# Designing a minibinder against a Cytophagales lipocalin-like protein

The binder covered a patch of β-strands and adjoining loops, mixing aromatic and acidic side chains, on a lipocalin-like domain-containing protein from Cytophagales. All structures and binding changes described here were computed from modelled interfaces, and none was measured.

Target sequence: MSASHTWAQTGPAKKAQQLTPYELLQGVWATSKEENAVFWVRGSSLYYTDFQDTPVRYSITASKLTIYNEGTPSTSRIKKLTKDSLVYVNEFGFVGRMYKRK

Starting binder, 90 residues: NKKKFIQFFEDALKMIDELEKLVEDDEELKKMSKKFKKKVQKKLDKAKENLEKISEKRLIAYANQVKEFLYLYKKDIKEYLEEKEDEDED

Folding the sequences together gives this model.
Amino acid sequence: MSASHTWAQTGPAKKAQQLTPYELLQGVWATSKEENAVFWVRGSSLYYTDFQDTPVRYSITASKLTIYNEGTPSTSRIKKLTKDSLVYVNEFGFVGRMYKRK
Amino acid sequence: NKKKFIQFFEDALKMIDELEKLVEDDEELKKMSKKFKKKVQKKLDKAKENLEKISEKRLIAYANQVKEFLYLYKKDIKEYLEEKEDEDED
């Protein structure tokens, strides 16, 4: 009774299109075709490509990305986050435009 | 060697100063640049104060963030300068 009428059709297409910010952020991000990756995200860790052996922690919501650096968080406002695109404004007002690479 | 990160932060401060000269007519970009410079200076000061105690991993994390921010700043300045040049060539 309680669950039989509410199986909202767990079809992958409908549920799979509602990725969380956490899931959308996963992957390798670069600023252009000519630039190497700037950072990549795997799980709860973010890795800058120049120093990939030293991950940092982050948190993310629909509107904010916070990177934790030695007790001093750096928060950016997210303007766009899709599976392929990330636009954010950092704490100084500079705009980051990142594209996900495979 | 942790001292290389001190030099990197000092070099970053010099670069921020030079980039500011390119946007001296734009008060908003200058204000953003000064805030960024203050943050880099603060990280440099903390690193110098605690050099033997601060982990190399923490210094690397600081350096990575500063490097990312420099990349973003340079791209914003390049776009600013290109927009001004397009307007002047009409």
């Amino acid at each position: 009774m309680s669950a039989s009428h509410t199986w909202a059709q767990t079809g992958p297409a409908k549920k799979a299109q509602q990725l969380t910010p956490y899931e959308l952020l996963q992957g390798v991000w670069a600023t252009s075709k000519e630039e190497n990756a700037v950072f990549w995200v795997r799980g709860s860790s973010l890795y800058y490509t120049d120093f990939q052996d030293t991950p940092v922690r982050y948190s993310i919501t629909a509107s904010k990305l916070t990177i934790y650096n030695e007790g001093t968080p750096s928060t950016s406002r997210i303007k766009k986050l899709t599976k392929d695109s990330l636009v954010y404004v950092n704490e100084f007002g500079f705009v980051g435009r990142m594209y996900k690479r495979k | 060697n942790k001292k290389k990160f001190i030099q990197f932060f000092e070099d970053a401060l010099k670069m921020i100063d030079e980039l500011e000269k390119l946007v001296e007519d734009d008060e908003e970009l200058k204000k953003m640049s000064k805030k960024f410079k203050k943050k880099v200076q603060k990280k440099l000061d903390k690193a110098k104060e605690n050099l033997e105690k601060i982990s190399e991993k923490r210094l690397i994390a600081y350096a990575n963030q500063v490097k990312e921010f420099l990349y973003l700043y340079k791209k914003d300045i390049k776009e600013y300068l290109e927009e001004k040049e397009d307007e002047d060539e009409d």

Binder helix 2 lay over target E91 to F94, while helix 3 ran from the loops bearing F51 and E70 across the strands bearing Y48, Y88 and V95. Each design was made from, and compared with, the best so far, called the parent sequence. All mutations were in the binder.

## The loops around target F51 and N69

F36->L + K57->T was predicted to diminish binding. Binder F36, in helix 2, had rested against target F92 and F94, and K57, in helix 3, against target T54. Both replacements were smaller and may have given up contact, but the model could not place this design reliably, and neither mutation could be singled out.

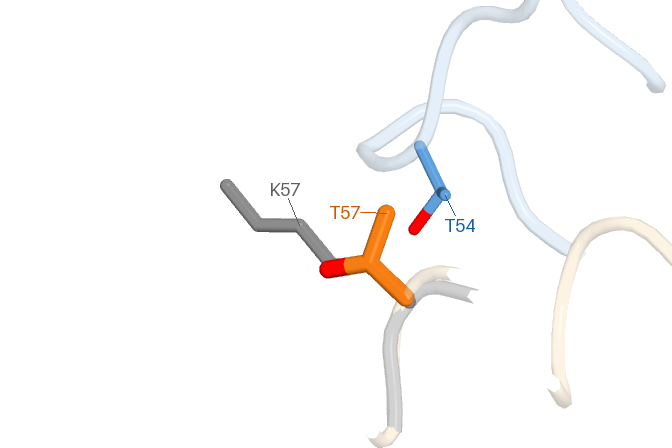
K57->T beside target T54, with the variant laid onto the earlier pose and the old side chain gray, the new one orange and target residues blue. Here and below, any dashes link polar atoms that lie close in one sampled model; the discussion ignores those that don't recur across predictions.

With N64->H, the binder was less likely to bind, by the model. This helix 3 asparagine had sat against target Y48 and F51. No dependable pose emerged for histidine, whose larger ring may have fitted poorly beside the two aromatics.

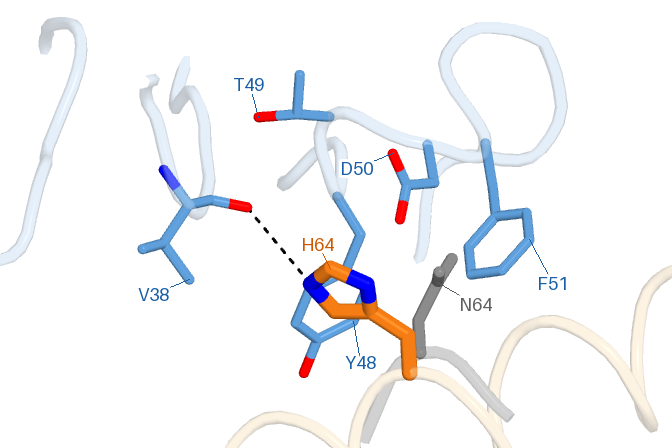
N64->H with target Y48, D50 and F51.

K43->L + I60->K was predicted to boost binding. In helix 2, leucine reached target T72, where lysine had made no lasting contact. In helix 3, K60 kept isoleucine's contact with target F51 but not T54, and brought a positive charge toward an acidic loop. Elsewhere, binder Y71 gained a hydrogen bond to target T31, and binder F69 left target N90. Either mutation could have supplied the benefit, and both entered the parent sequence.

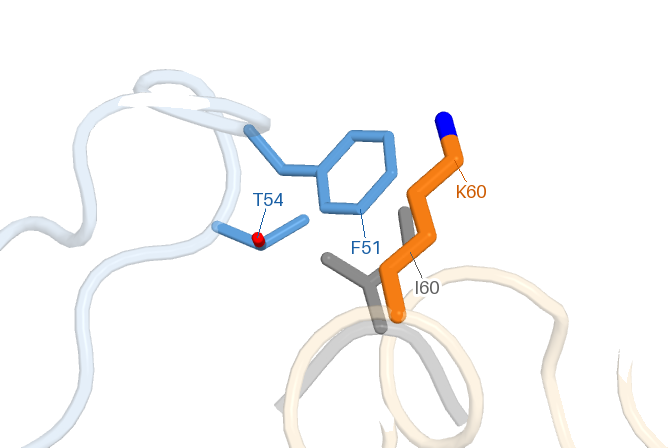
I60->K with target F51 and T54.

Q65->N, in helix 3, ranked lower. The shorter amide still touched and hydrogen-bonded to target N69, and binder K57 and A61 gained contacts with target E70 and N69, respectively. The contacts did not explain the decline.

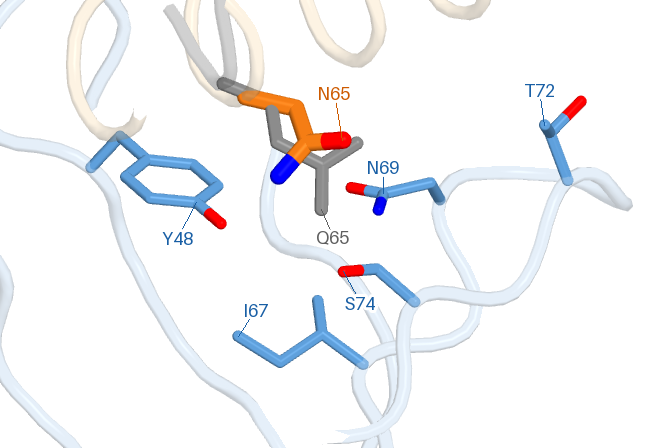
Q65->N with target Y48, N69 and S74.

L43->V + K67->M was predicted to be strongly deleterious, and its placement on the target was uncertain. Valine shortened the side chain that had reached target T72, while uncharged methionine could not reproduce the salt bridge from binder K67, in helix 3, to target D50. Either loss could have mattered.

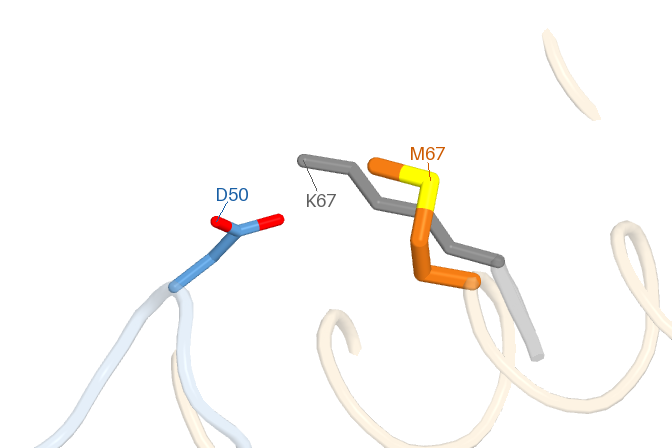
K67->M beside target D50.

R58->L + K67->R was predicted to be harmful. At position 58 in helix 3, leucine still touched target E70 but lacked arginine's hydrogen bond to its backbone. R67 made no consistent target contact, so keeping the positive charge did not preserve the D50 salt bridge. The two effects were not separated.

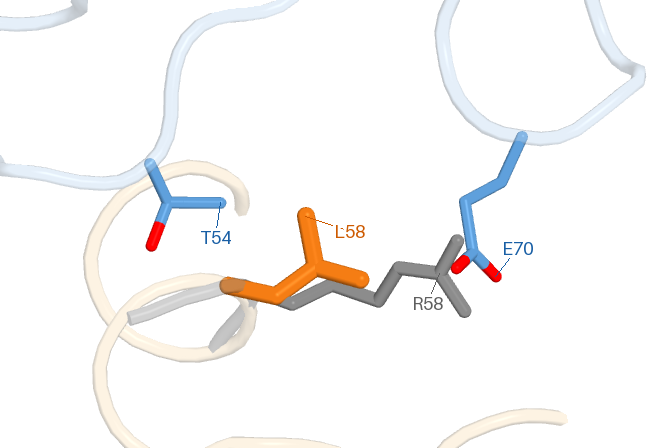
R58->L with target T54 and E70, the old binder laid onto the new pose.

## Helix 2 and the target F92 loop

M32->Y + K35->R ranked far lower and yielded no trustworthy pose. Binder M32 had spread over target F92, G93 and F94, with binder K35 also leaning on F92. A rigid tyrosine might have followed that surface less well than flexible methionine, although arginine could also have been responsible.

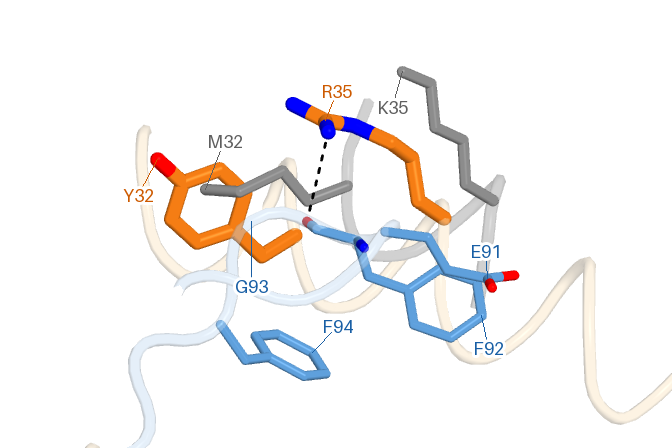
M32->Y + K35->R with target E91, F92, G93 and F94.

For K35->Y + R58->K, the model predicted sharply diminished binding. The mutations altered the side chains touching target F92 and E70, respectively, with lysine offering fewer hydrogen-bond donors than arginine. Without a reliable complex, the cause remained open.

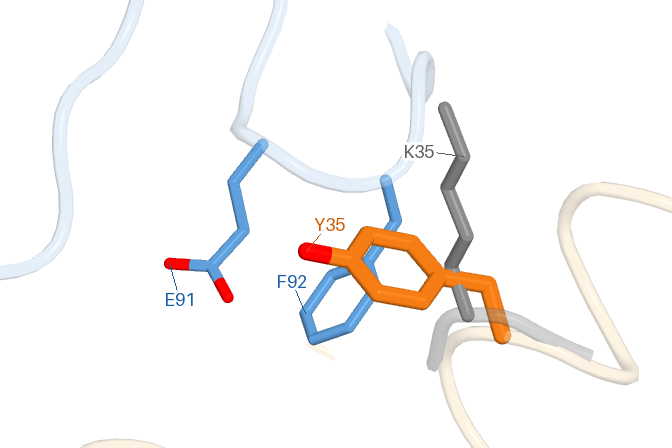
K35->Y with target E91 and F92.

K35->G was predicted to be neutral, and the parent sequence stayed. Glycine only grazed target F92, while binder A61 gained contacts with target N69 and E70. This suggested that the lysine's contact with F92 was dispensable.

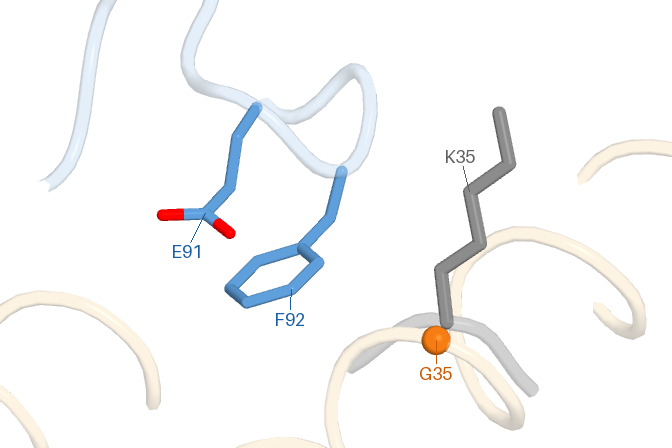
K35->G with target E91 and F92.

K35->I + Q65->A made the binder much less likely to bind, by the model. Isoleucine put a β-branched side chain where lysine had met target F92, and alanine removed the amide that had hydrogen-bonded to target N69. The resulting pose was too uncertain to show which mattered.

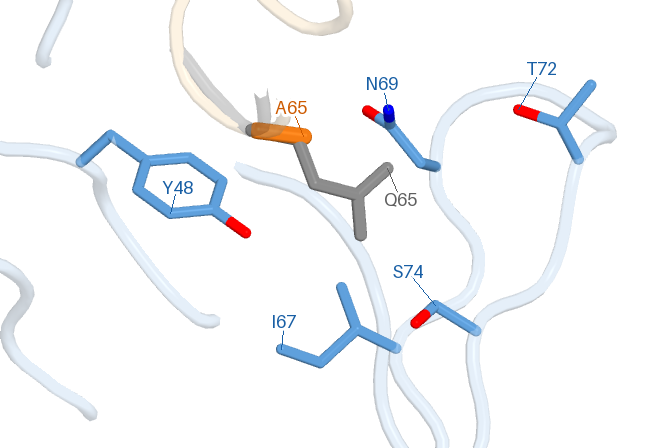
Q65->A with target Y48, N69 and S74, the variant laid onto the earlier pose.

## Helix 3 across the target strands

E68->D was predicted to diminish binding. Glutamate had hydrogen-bonded to target Y88, whereas aspartate only lay against target Y48. With the charge unchanged, the likely explanation was reach: aspartate was one methylene shorter.

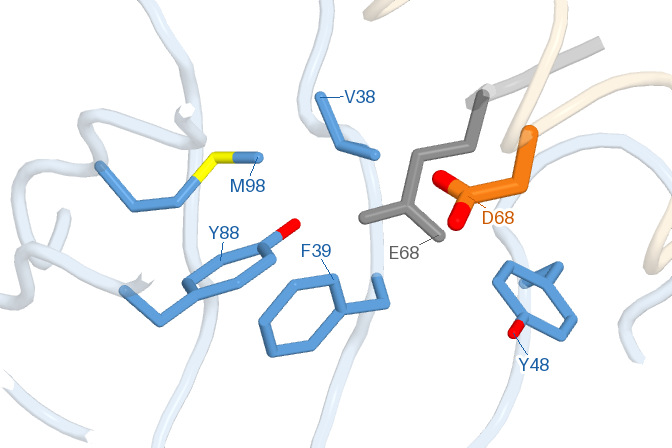
E68->D with target Y48 and Y88.

D76->N was predicted to be beneficial and was carried forward. Both side chains touched target F94 and hydrogen-bonded to the backbone of target V95. A neutral amide, able to donate as well as accept hydrogen bonds, plausibly suited this hydrophobic strand better than a carboxylate. Binder F5 also gained contact with target F51, binder A61 with target E70, and binder N64 a hydrogen bond to the target D50 backbone, while binder L72 left V95.

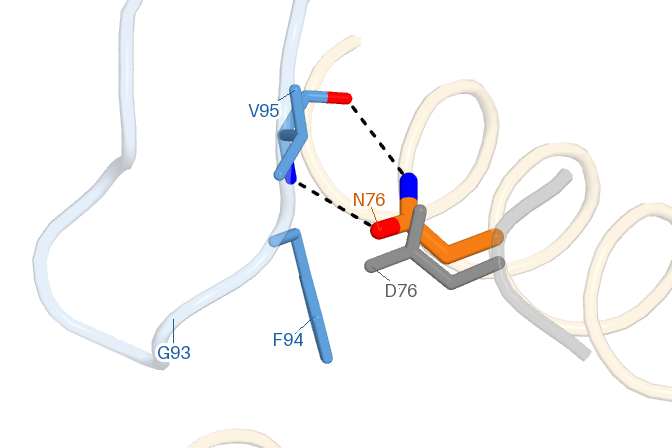
D76->N with target G93, F94 and V95.

Y73->L ranked far lower. Leucine still met target F94, as binder L72 now did too. Binder E68 gained a hydrogen bond to target Y48, and binder N64 lost its bond to target D50. These shifts hardly accounted for so large a drop, but tyrosine's broad ring may have matched F94 better.

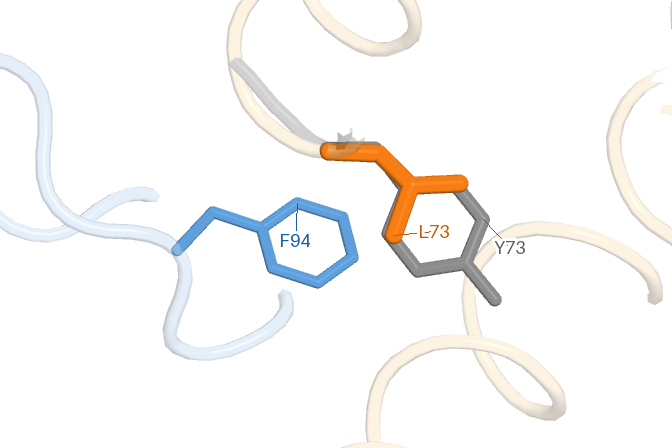
Y73->L beside target F94.

K35->W + Y71->H was predicted to be harmless but no better, and was not kept. Tryptophan lay against target E91 and F92, without lysine's hydrogen bond to the E91 backbone. Histidine retained tyrosine's hydrogen bond to target T31 but lost the one to target E35 and the contact with target V38. The bond from binder N64 to target D50 also disappeared. Gains and losses might have offset each other.

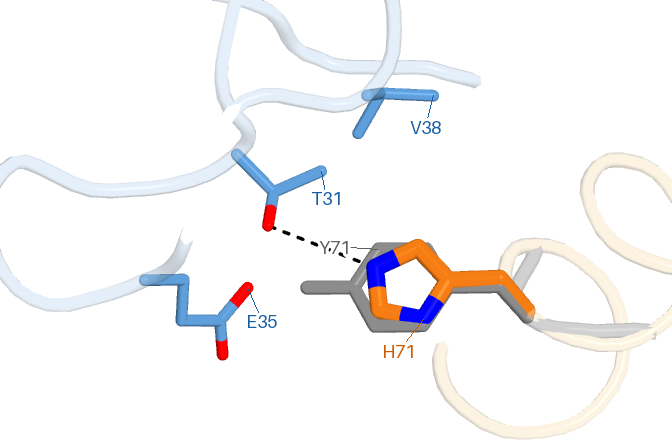
Y71->H with target T31, E35 and V38.

The model predicted L72->I to be helpful, and it joined the parent sequence. Leucine had touched target Y88 and G96, and isoleucine exchanged Y88 for F94. Its branching may have fitted better over the flat patch at G96. The gain came even though binder F36 left target F94 and binder N64 lost its D50 hydrogen bond.

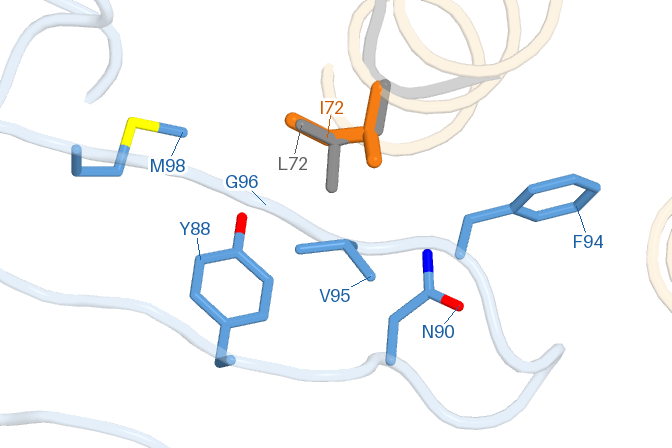
L72->I with target Y88, F94 and G96.

## Around target N69 and S74

With R58->V + Q65->A, the binder was more likely to bind, by the model, and both mutations were kept. Valine maintained contact with target E70, while alanine gave up the hydrogen bond to target N69 and just brushed it and Y48. Binder K39 gained a hydrogen bond to the target P73 backbone, and binder F69 reached target S74. Binder K57 left target T54, and binder A61 lost a backbone hydrogen bond to N69.

Smaller side chains may have let the helices settle differently, though neither mutation was tested alone. Q65->A had earlier fared badly alongside K35->I, so its effect evidently had to be judged in context.

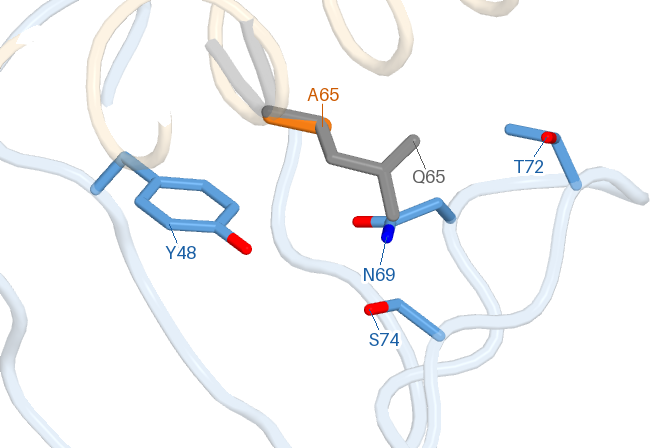
Q65->A with target Y48, N69, T72 and S74.

F36->L + A61->G was predicted to be severely harmful. Leucine touched both target F92 and F94, where phenylalanine had by then touched only F92. Glycine nearly lost alanine's contacts with target N69 and E70, and might have destabilized helix 3. Binder K39 lost its contacts with target P73 and E91, and binder K60 left target T54, despite gains at binder Y62 and E68. The blame could not be divided.

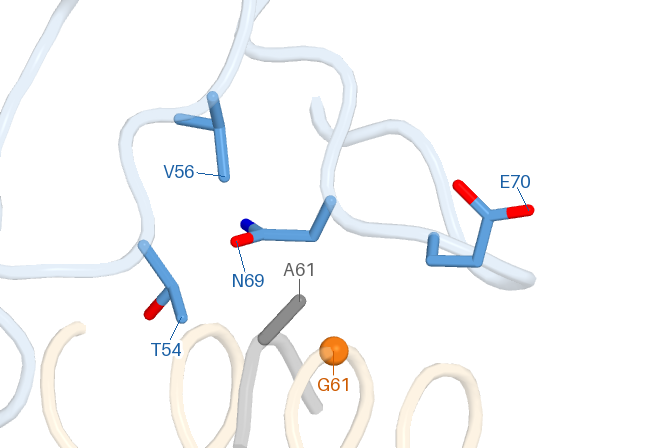
A61->G with target N69 and E70.

F69->W ranked about the same and was not adopted. Both rings rested against target S74 and F92, suggesting room for a larger aromatic but no reward for it.

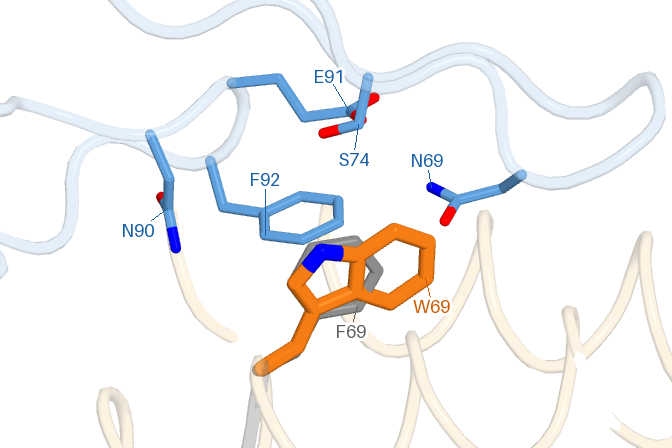
F69->W with target S74 and F92.

## What the predictions favored on this surface

The best design carried K43->L + R58->V + I60->K + Q65->A + L72->I + D76->N. It ranked far higher than the start, with a confidently modelled interface.

Best sequence: NKKKFIQFFEDALKMIDELEKLVEDDEELKKMSKKFKKKVQKLLDKAKENLEKISEKVLKAYANAVKEFLYIYKKNIKEYLEEKEDEDED

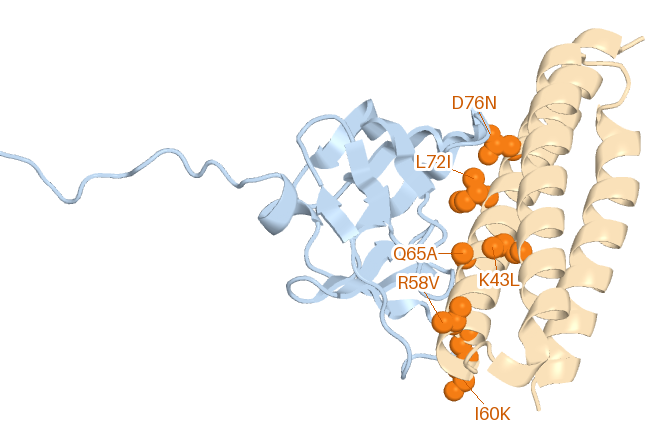
The whole final complex, with the target pale blue, the binder pale orange and side chains differing from the start shown as orange spheres.

The predictions favored hydrophobic cover over target F92 to G96, supplied by binder M32, F36, F69, I72 and Y73. Single mutations supported isoleucine at binder position 72, an aromatic at 73 and a neutral amide at 76 against the target V95 backbone. They also favored glutamate's reach from position 68 to target Y88, and asparagine at 64 beside target Y48 and F51.

Around this core, binder K39, K57, K60, K67 and K75 formed modelled salt bridges with target E91, E70, D53, D50 and E35, respectively, though none was tested alone. Binder L43 against target T72 and compact side chains at 58 and 65 were supported only in pairs. Position 35 tolerated glycine, and tryptophan alongside Y71->H, although other pairs involving it fared badly.

The predictions argued against histidine at binder position 64, asparagine at 65, aspartate at 68 and leucine at 73. Tyrosine at 32, leucine at 36, glycine at 61 and replacements of K67 also warranted caution, having appeared only in lower-ranking pairs.